# An antibody Fv against a FeoA-like domain

The starting design is an antibody Fv that rests its heavy-chain CDR-H3 loop along a strand of its target, a ferrous iron transporter FeoA-like domain-containing protein from Phycisphaerales.

Target: MVATESQQVYTVGVIVTEPTRTKPIRLTQLAQGQSARLDSSSLPDIQTEELRAMGLGPECELRVCKMGEPCIIWLGSGAGGCRIALAKKLADHLHVRPC

Starting design: VH: QVQLVQSGAEVKKPGSSVKVSCKASGGNYGYSYWGWVRQAPGQGLEWVGSVLPVFGDPNYARKFQGRVTITADKSSNIAYMELTSLRFEDTAVYYCARTSVKELSTGIVRAQDGLTVWGQGTTVTVSS VL: QSALTQPPSASGSPGQSVTISCTGTYNDKEYIEYVSWYQQHAGKVPKLMIFENSKRPSGVPDRFSGSKSGNTASLTVSGLQAEDEADYYCSSENEISPIYVFGGGTKLTVL

The predicted pose of the binder on its target:
């Protein structure tokens, strides 16, 4: 039951769907070394905005450095990125699309 | 400024154990990696282990597995390293050190690579 | 267990540049290692000079620079000064585990 948002893009009266996209999963379902992009957050707005300010968004590829307590993820590309440690309970509220 | 102050020098016999403390002043200690690094006389730096206090799980260098216990007390900002079954080659200066981190909110930490803050070192001498 | 190999010594005259290498053994080909460099004067505690391969902490002069190419990191000290005489250690961690592995150290002598 995921297709509604990804199916509804209006451009000059034309609906464009995004076929073949992977289904969102929880960040905590990724394995160590996997990459993904943020799909949605159910965290409170303050925490969601803090993560977005560090670059966690649909436009940025993340990579799982360690899945556990804490969950450690890499944001960004090359030498310009950063490592974020997340409590697992917070990571459970982030849905991602695997790359 | 963050400072790390370690407990005083120890003289120990082979087969005994030592517990070194490291107290931090200032900063957020629940989300920092606390590293323990030792240096034997005339030798290089050697990583012993580390802990991230808010999450509780220590990580040890393989050669110390089974002899070292690293803990941290989140409420008092003190980390500990205990080394058991001491040998003559354990004679060294033991440093605690910490990454520079920025806590954004509870459970979200941006970590920086590298040990930016170092304690003064604790000399442990193992002799009979 | 993996070793970071450094030359045991290096030397230069005041005003010259010296480069110290740090070469690792890859044990996990899926992950990138990040290298830090530490300076230790005799009898003093180590000081972080470079992190994340090439970044300088606040207060470190820009004559200290770091780079990494493949499996080899380099620390370059330009405009060499007498106070640069110290031991230098590289260290690394991978993106999965925040553990620290140190090289054997390089004694830099200013002639």
């Amino acid at each position: 039951m995921v297709a509604t948002e990804s199916q509804q893009v209006y451009t000059v009266g034309v609906i464009v769907t995004e076929p073949t996209r992977t289904k969102p999963i929880r960040l905590t379902q990724l394995a160590q070394g996997q990459s993904a992009r943020l799909d949605s957050s159910s965290l409170p707005d303050i925490q969601t905005e803090e993560l977005r300010a560090m670059g966690l968004g649909p436009e940025c590829e993340l990579r799982v450095c360690k899945m556990g307590e804490p969950c450690i993820i890499w944001l960004g590309s090359g030498a310009g990125g950063c490592r974020i440690a997340l409590a697992k309970k917070l990571a459970d509220h982030l849905h991602v699309r695997p790359c | 400024q963050v400072q790390l102050v370690q407990s005083g020098a120890e003289v120990k016999k082979p087969g005994s154990s030592v517990k070194v403390s490291c107290k931090a002043s200032g900063g957020n200690y629940g989300y920092s990696y606390w590293g323990w690094v030792r240096q034997a006389p005339g030798q290089g730096l050697e990583w012993v282990g580390s802990v991230l206090p808010v999450f509780g799980d220590p990580n040890y260098a393989r050669k110390f597995q089974g002899r070292v216990t690293i803990t941290a007390d989140k409420s008092s900002n003190i980390a500990y390293m205990e080394l058991t079954s001491l040998r003559f080659e354990d004679t060294a200066v033991y440093y605690c050190a910490r990454t520079s981190v920025k806590e954004l909110s509870t459970g979200i930490v941006r970590a920086q690579d590298g040990l930016t803050v170092w304690g003064q070192g604790t000399t442990v001498t193992v002799s009979s | 267990q993996s070793a970071l190999t450094q030359p045991p010594s290096a030397s230069g005259s005041p005003g010259q540049s010296v480069t110290i290498s740090c070469t690792g053994t890859y044990n996990d080909k899926e992950y990138i290692e990040y290298v830090s460099w530490y300076q230790q004067h005799a009898g003093k505690v180590p000081k972080l000079m470079i992190f994340e391969n090439s970044k300088r902490p606040s207060g470190v002069p820009d004559r200290f620079s770091g780079s990494k190419s493949g499996n080899t990191a380099s620390l370059t000290v330009s405009g060499l000064q007498a106070e640069d005489e110290a031991d230098y250690y590289c260290s690394s961690e991978n993106e999965i585990s925040p553990i620290y592995v140190f090289g054997g150290g390089t004694k830099l002598t200013v002639l």

Numbering is sequential along each chain. Heavy G107, V109 and A111 form backbone hydrogen bonds with target A87, A85 and R83, while heavy I108 packs against target Q47, L51, L86 and L90. The light chain meets target R63, W74 and R83. All structures and binding effects here are model predictions, and experiments might show otherwise.

Each variant is compared with the working design, the best so far, whose mutations it inherits.

## The CDR-H3 backbone

Heavy L104K/V109M is expected to weaken binding. Originally, heavy L104 packs against target M54 and heavy V109 pairs with target A85, but the variant cannot be placed reliably. Either a charge beside methionine or the loss of strand-favoring valine could be responsible.

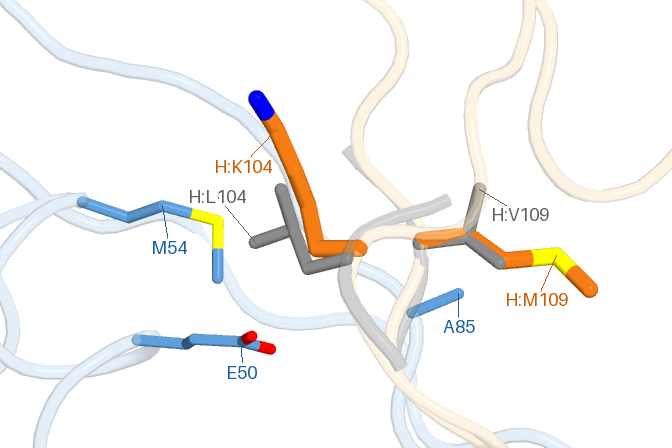
Heavy L104K/V109M near target E50, M54 and A85, with old side chains gray, new ones orange and target residues blue. In every panel, a dashed line is a polar contact in that particular model; the description keeps to bonds found in a majority of the models.

In a word, the prediction for heavy G107L with light I96M is worse. The glycine's hydrogen bond to target A87 and the isoleucine's packing on target Q32 and C65 give way to an uncertain binding position. The mutations' effects cannot be separated.

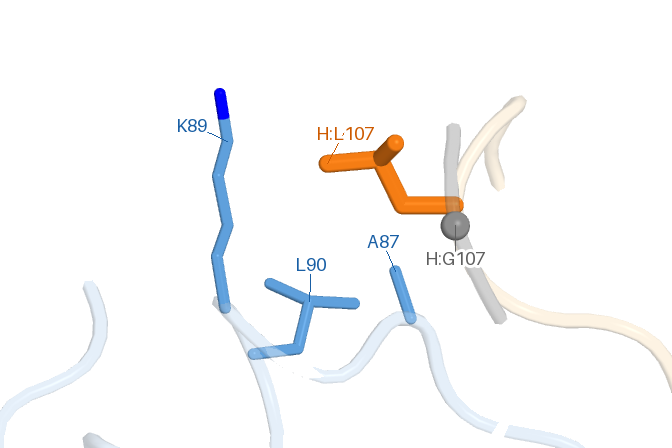
Heavy G107L beside target A87, K89 and L90.

Against the working design, heavy G107F loses on predicted affinity. Again no dependable arrangement emerges, this time with only the glycine changed. Its small size or backbone freedom may help the loop meet target A87.

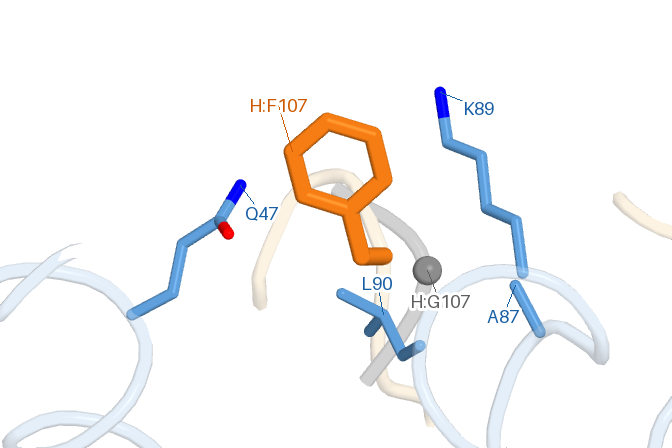
Heavy G107F among target Q47, A87, K89 and L90.

Heavy V109P with light E93V amounts to a large predicted setback, and its placement is doubtful. Proline lacks the amide hydrogen used in strand pairing, here with target A85, while valine cannot reproduce light E93's salt bridge to target R83. Either loss could matter.

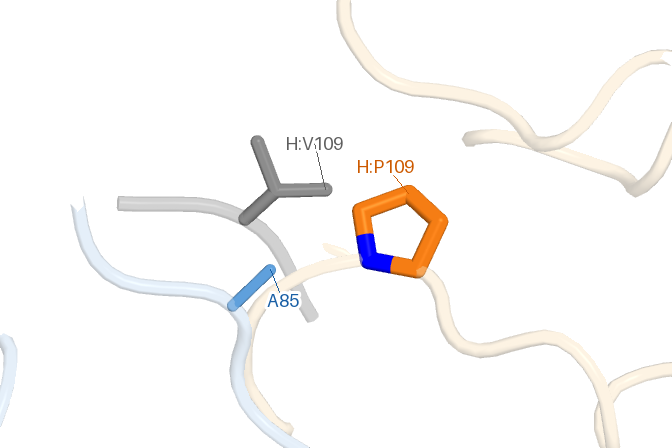
Heavy V109P near target A85, with the variant laid onto the earlier design's pose.

## CDR-L3 and CDR-H2

The main point about light E95L is that it leaves the modelled interaction about as strong. Glutamate forms a salt bridge with target R63 and packs on target W74; leucine packs against both and target C65. Elsewhere, light K55 loses its hydrogen bond to target A79. Nonpolar contact may offset the missing polar interactions.

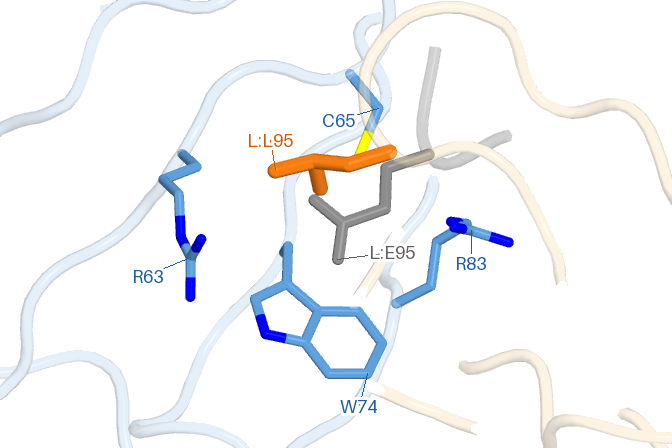
Light E95L with target R63, C65, W74 and R83.

The heavy F55N mutation helps predicted binding. Phenylalanine lies against target E69 and P70, whereas asparagine keeps contact with E69 and hydrogen-bonds to its backbone. A small polar group seems to suit this acidic loop, even though light K55 and N94 lose hydrogen bonds to the target. The variant becomes the working design.

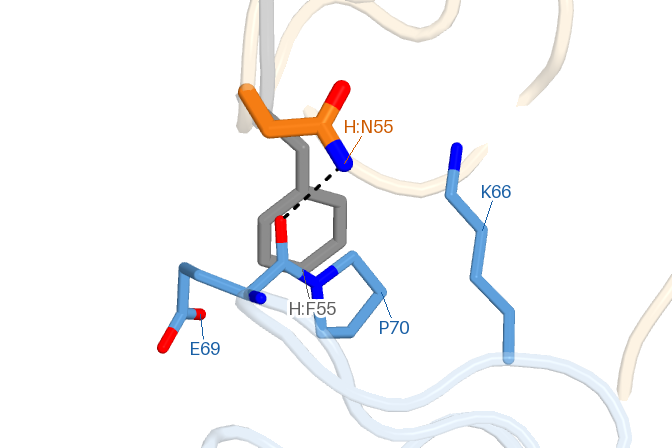
Heavy F55N near target K66, E69 and P70, with the old binder laid onto the new pose.

## Side chains along CDR-H3

Heavy R110K is expected to leave binding essentially unchanged. In the working design, arginine only grazes target M54, C82, R83 and I84; lysine packs on M54. Both are long and positively charged, which may explain the tolerance. Arginine stays.

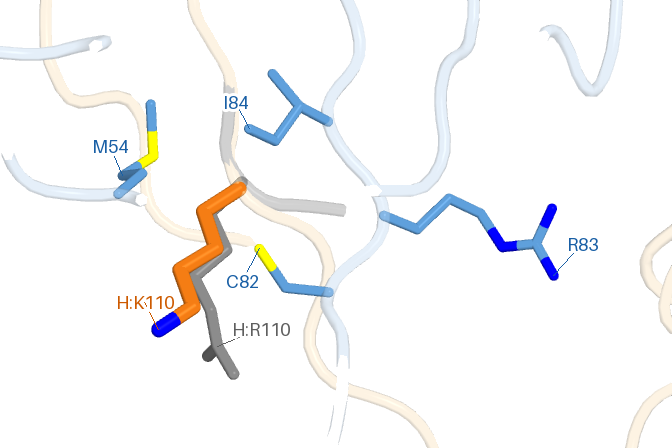
Heavy R110K beside target M54, C82, R83 and I84.

Put briefly, heavy I108L/V109W is predicted to be much worse. Leucine keeps target L51 and L86 and gains M54, but gives up Q47 and L90. Tryptophan preserves the backbone bond to target A85 and packs against it. Farther away, heavy L52 and N55 lose hold of target P70 and E69, suggesting that the paired mutations shift the binder.

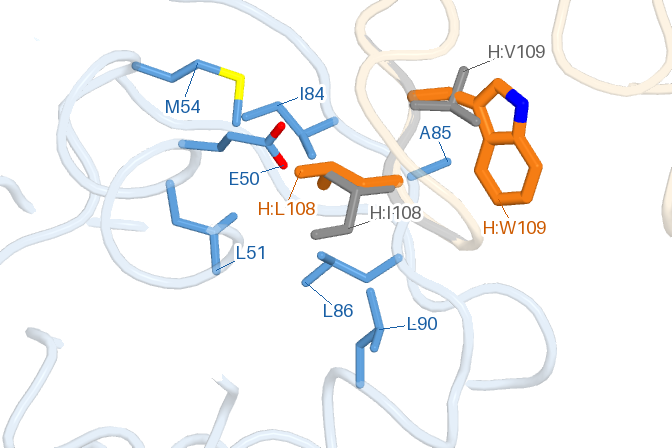
Heavy I108L/V109W with target L51, M54, A85, L86 and L90.

Compared with the working design, heavy S105K/I108V falls far behind on computed affinity. The serine's hydrogen bond to target E50 and the isoleucine's packing are replaced by an unresolved fit. Lysine might seem a natural partner for E50, but it is much longer than serine, and valine offers less nonpolar surface than isoleucine. Neither can be blamed alone.

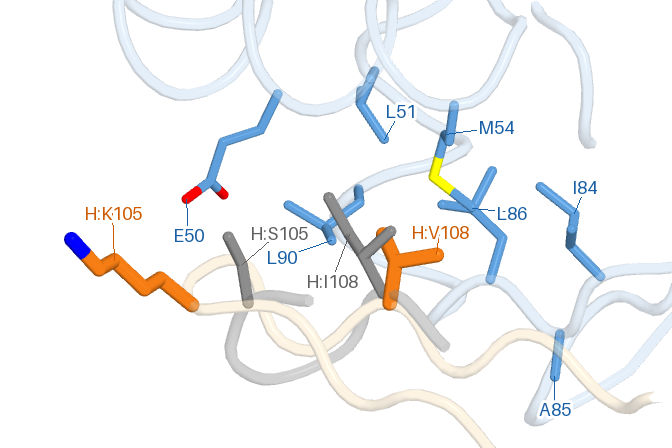
Heavy S105K/I108V near target E50, L51, L86 and L90.

The verdict on heavy A111L is a predicted improvement. Alanine pairs with the backbone of target R83 and touches that residue; leucine does the same while reaching target I72 and A85. It probably covers nonpolar surface that alanine leaves open. Light N94 and E95 also gain hydrogen bonds to target R83 through their backbones. The mutation joins heavy F55N in the working design.

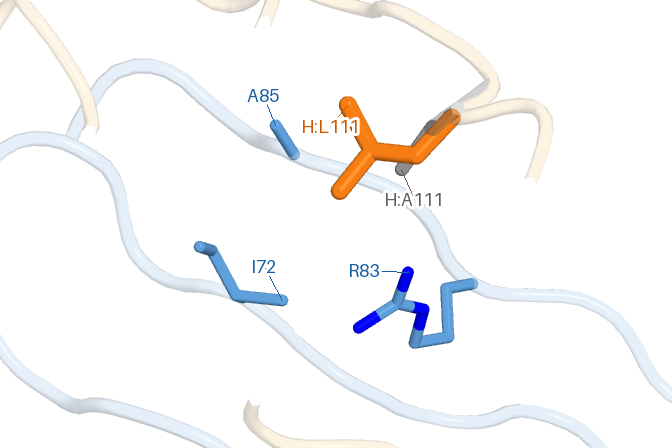
Heavy A111L against target I72, R83 and A85.

## The light-chain loops and CDR-H3

What matters about light I32D/S97G is that it hardly alters the predicted strength of the interaction. Isoleucine's packing on target W74 becomes a faint approach of aspartate to target G78 and A79, and light position 97 only skims target R83 either way. Heavy D113's salt bridge and light E95's backbone bond to R83 disappear without evident net cost. The pair is not kept.

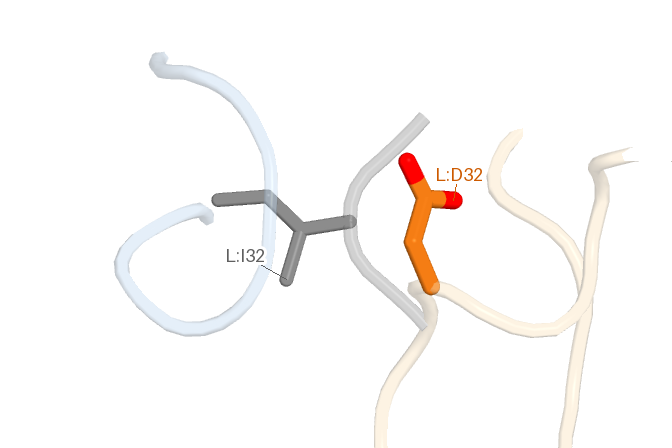
Light I32D, with the old binder laid onto the new pose and no target residue close enough to draw.

Light S97G alone is neutral for modelled binding. Neither residue makes much contact with target R83. The backbone bonds from light N94 and E95 to R83 are lost, suggesting that they contribute little. Serine remains.

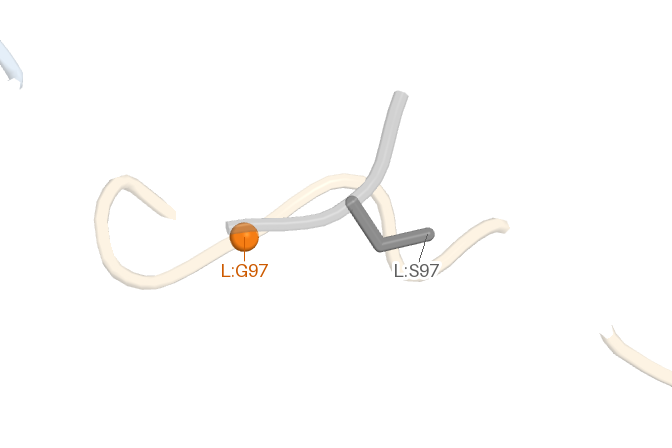
Light S97G, with the old binder laid onto the new pose and no target residue near enough to show.

Heavy G107K is expected to weaken binding greatly. Lysine retains the backbone bond to target A87 and adds packing on A87 and L90, but heavy S105 loses its hydrogen bond to target E50. Together with the leucine and phenylalanine variants, this suggests that a large side chain here disturbs the loop, even when it adds contact.

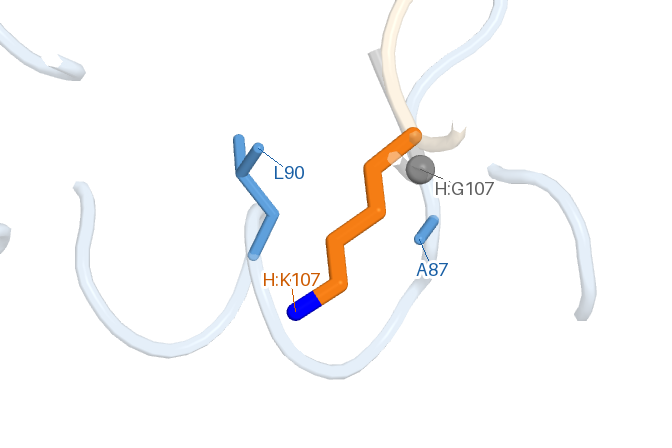
Heavy G107K beside target A87 and L90.

The one-word forecast for heavy R110I with light P98L is worse. Isoleucine packs on target M54, as arginine now does, and leucine meets target R83 more fully than proline. However, heavy S105 and G107 lose their bonds to target E50 and A87, while heavy T106 replaces I108 against target Q47. The loop appears to settle less favorably, through one mutation or both.

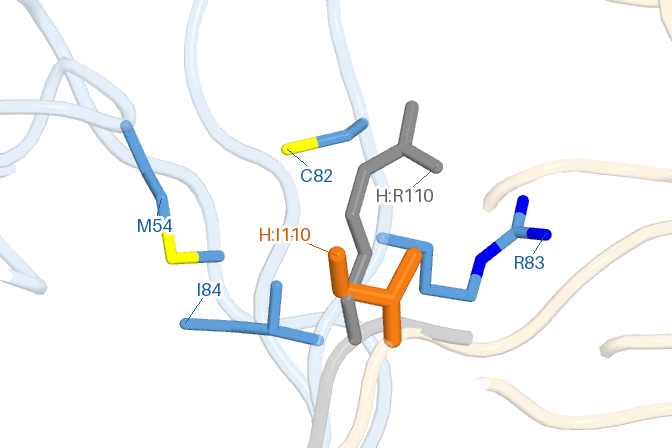
Heavy R110I with target M54, C82, R83 and I84.

Set against the working design, heavy L111V loses on predicted affinity. Valine keeps the backbone bond and packing with target R83 but misses target I72 and A85, and heavy R110 slips off target M54. Like alanine, valine seems too short to span the patch.

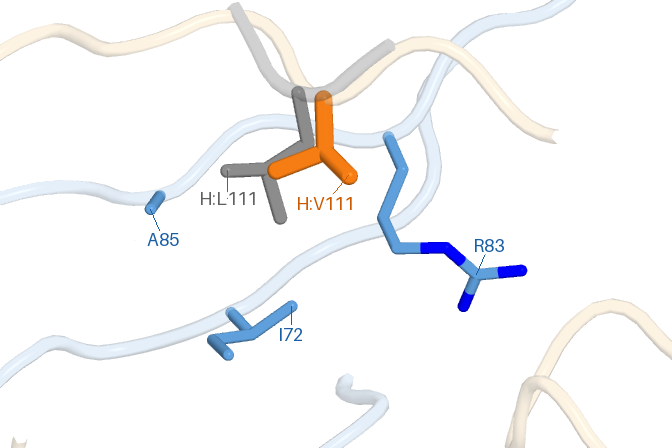
Heavy L111V near target I72, R83 and A85.

Light Y31G sums up as a neutral change in the model. Tyrosine and glycine alike only brush target R63, so removing the ring probably sacrifices little, although heavy R110 loses its packing on target M54. Tyrosine is retained.

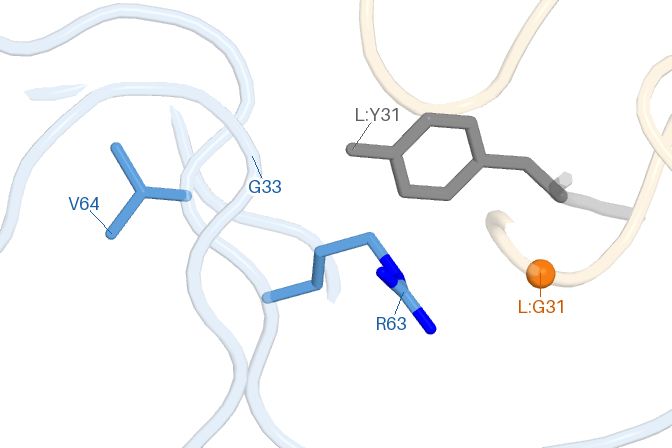
Light Y31G near target G33, R63 and V64.

The key fact about heavy D113G with light I32D is that it strengthens the predicted interaction. Heavy position 113 exchanges its salt bridge to target R83 for no lasting contact, light position 32 moves from target W74 to G78, and light I96 gains packing on target Q32. These contacts do not readily explain the gain. Light I32D was part of a neutral pair earlier, but neither mutation is tested alone. Both enter the working design.

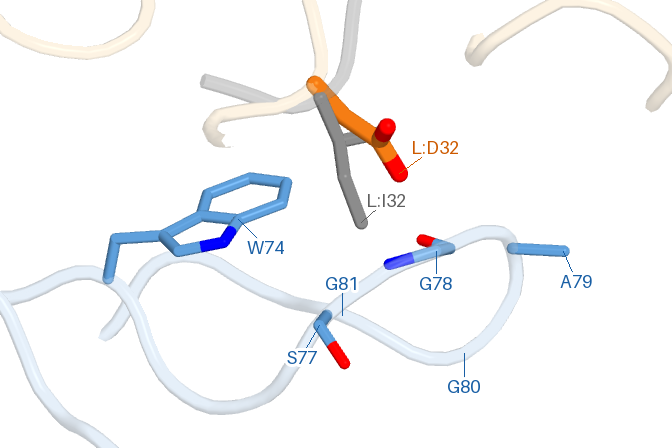
Light I32D near target W74 and the loop from S77 to G81.

The heavy L111S mutation hurts computed binding. Serine preserves the backbone bond to target R83 but none of leucine's packing on target I72, R83 and A85. Light Y34 also loses a hydrogen bond to target G81. As with alanine and valine, insufficient nonpolar reach is the likely cause.

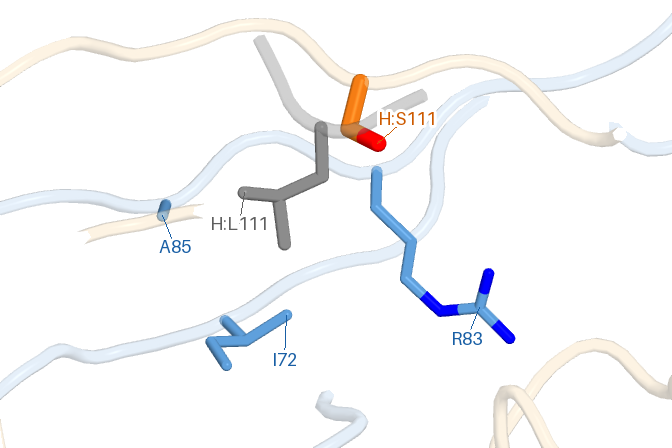
Heavy L111S with target I72, R83 and A85.

## The assembled interface

The best design carries heavy F55N/A111L/D113G and light I32D. It is predicted to bind far better than the starting design, with a confidently modelled interface.

Final design: VH: QVQLVQSGAEVKKPGSSVKVSCKASGGNYGYSYWGWVRQAPGQGLEWVGSVLPVNGDPNYARKFQGRVTITADKSSNIAYMELTSLRFEDTAVYYCARTSVKELSTGIVRLQGGLTVWGQGTTVTVSS VL: QSALTQPPSASGSPGQSVTISCTGTYNDKEYDEYVSWYQQHAGKVPKLMIFENSKRPSGVPDRFSGSKSGNTASLTVSGLQAEDEADYYCSSENEISPIYVFGGGTKLTVL

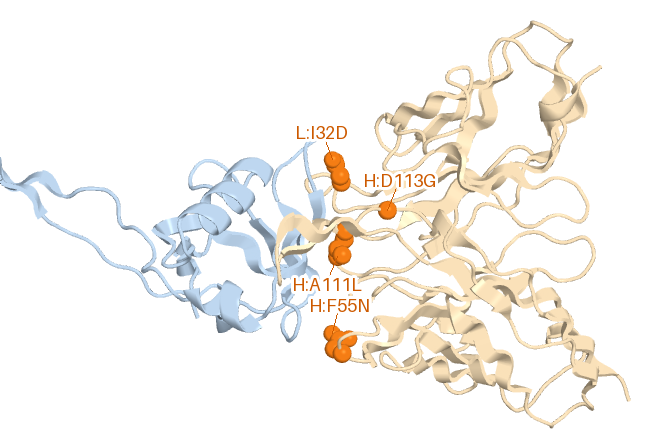
The final complex, with the target pale blue, the binder pale orange and side chains that differ from the start as orange spheres.

The predictions favor a CDR-H3 that pairs its backbone with target R83, A85 and A87. They prefer glycine at heavy 107 over large side chains, and leucine at heavy 111, covering target I72 and A85, over shorter ones. They also support keeping heavy L104 on target M54, S105 bonded to target E50, I108 against target L51, L86 and L90, and V109 in the strand, though these positions were changed only in pairs.

Around this core, the models favor asparagine over phenylalanine at heavy 55, bonded to the backbone of target E69. Light E93 retains its salt bridge to target R83, while heavy D113's appears dispensable. Light 95 accepts glutamate or leucine, heavy 110 arginine or lysine, and light 31 and 97 tolerate glycine. The main thing to avoid, by these predictions, is added bulk that gains a local contact while unsettling the rest of CDR-H3.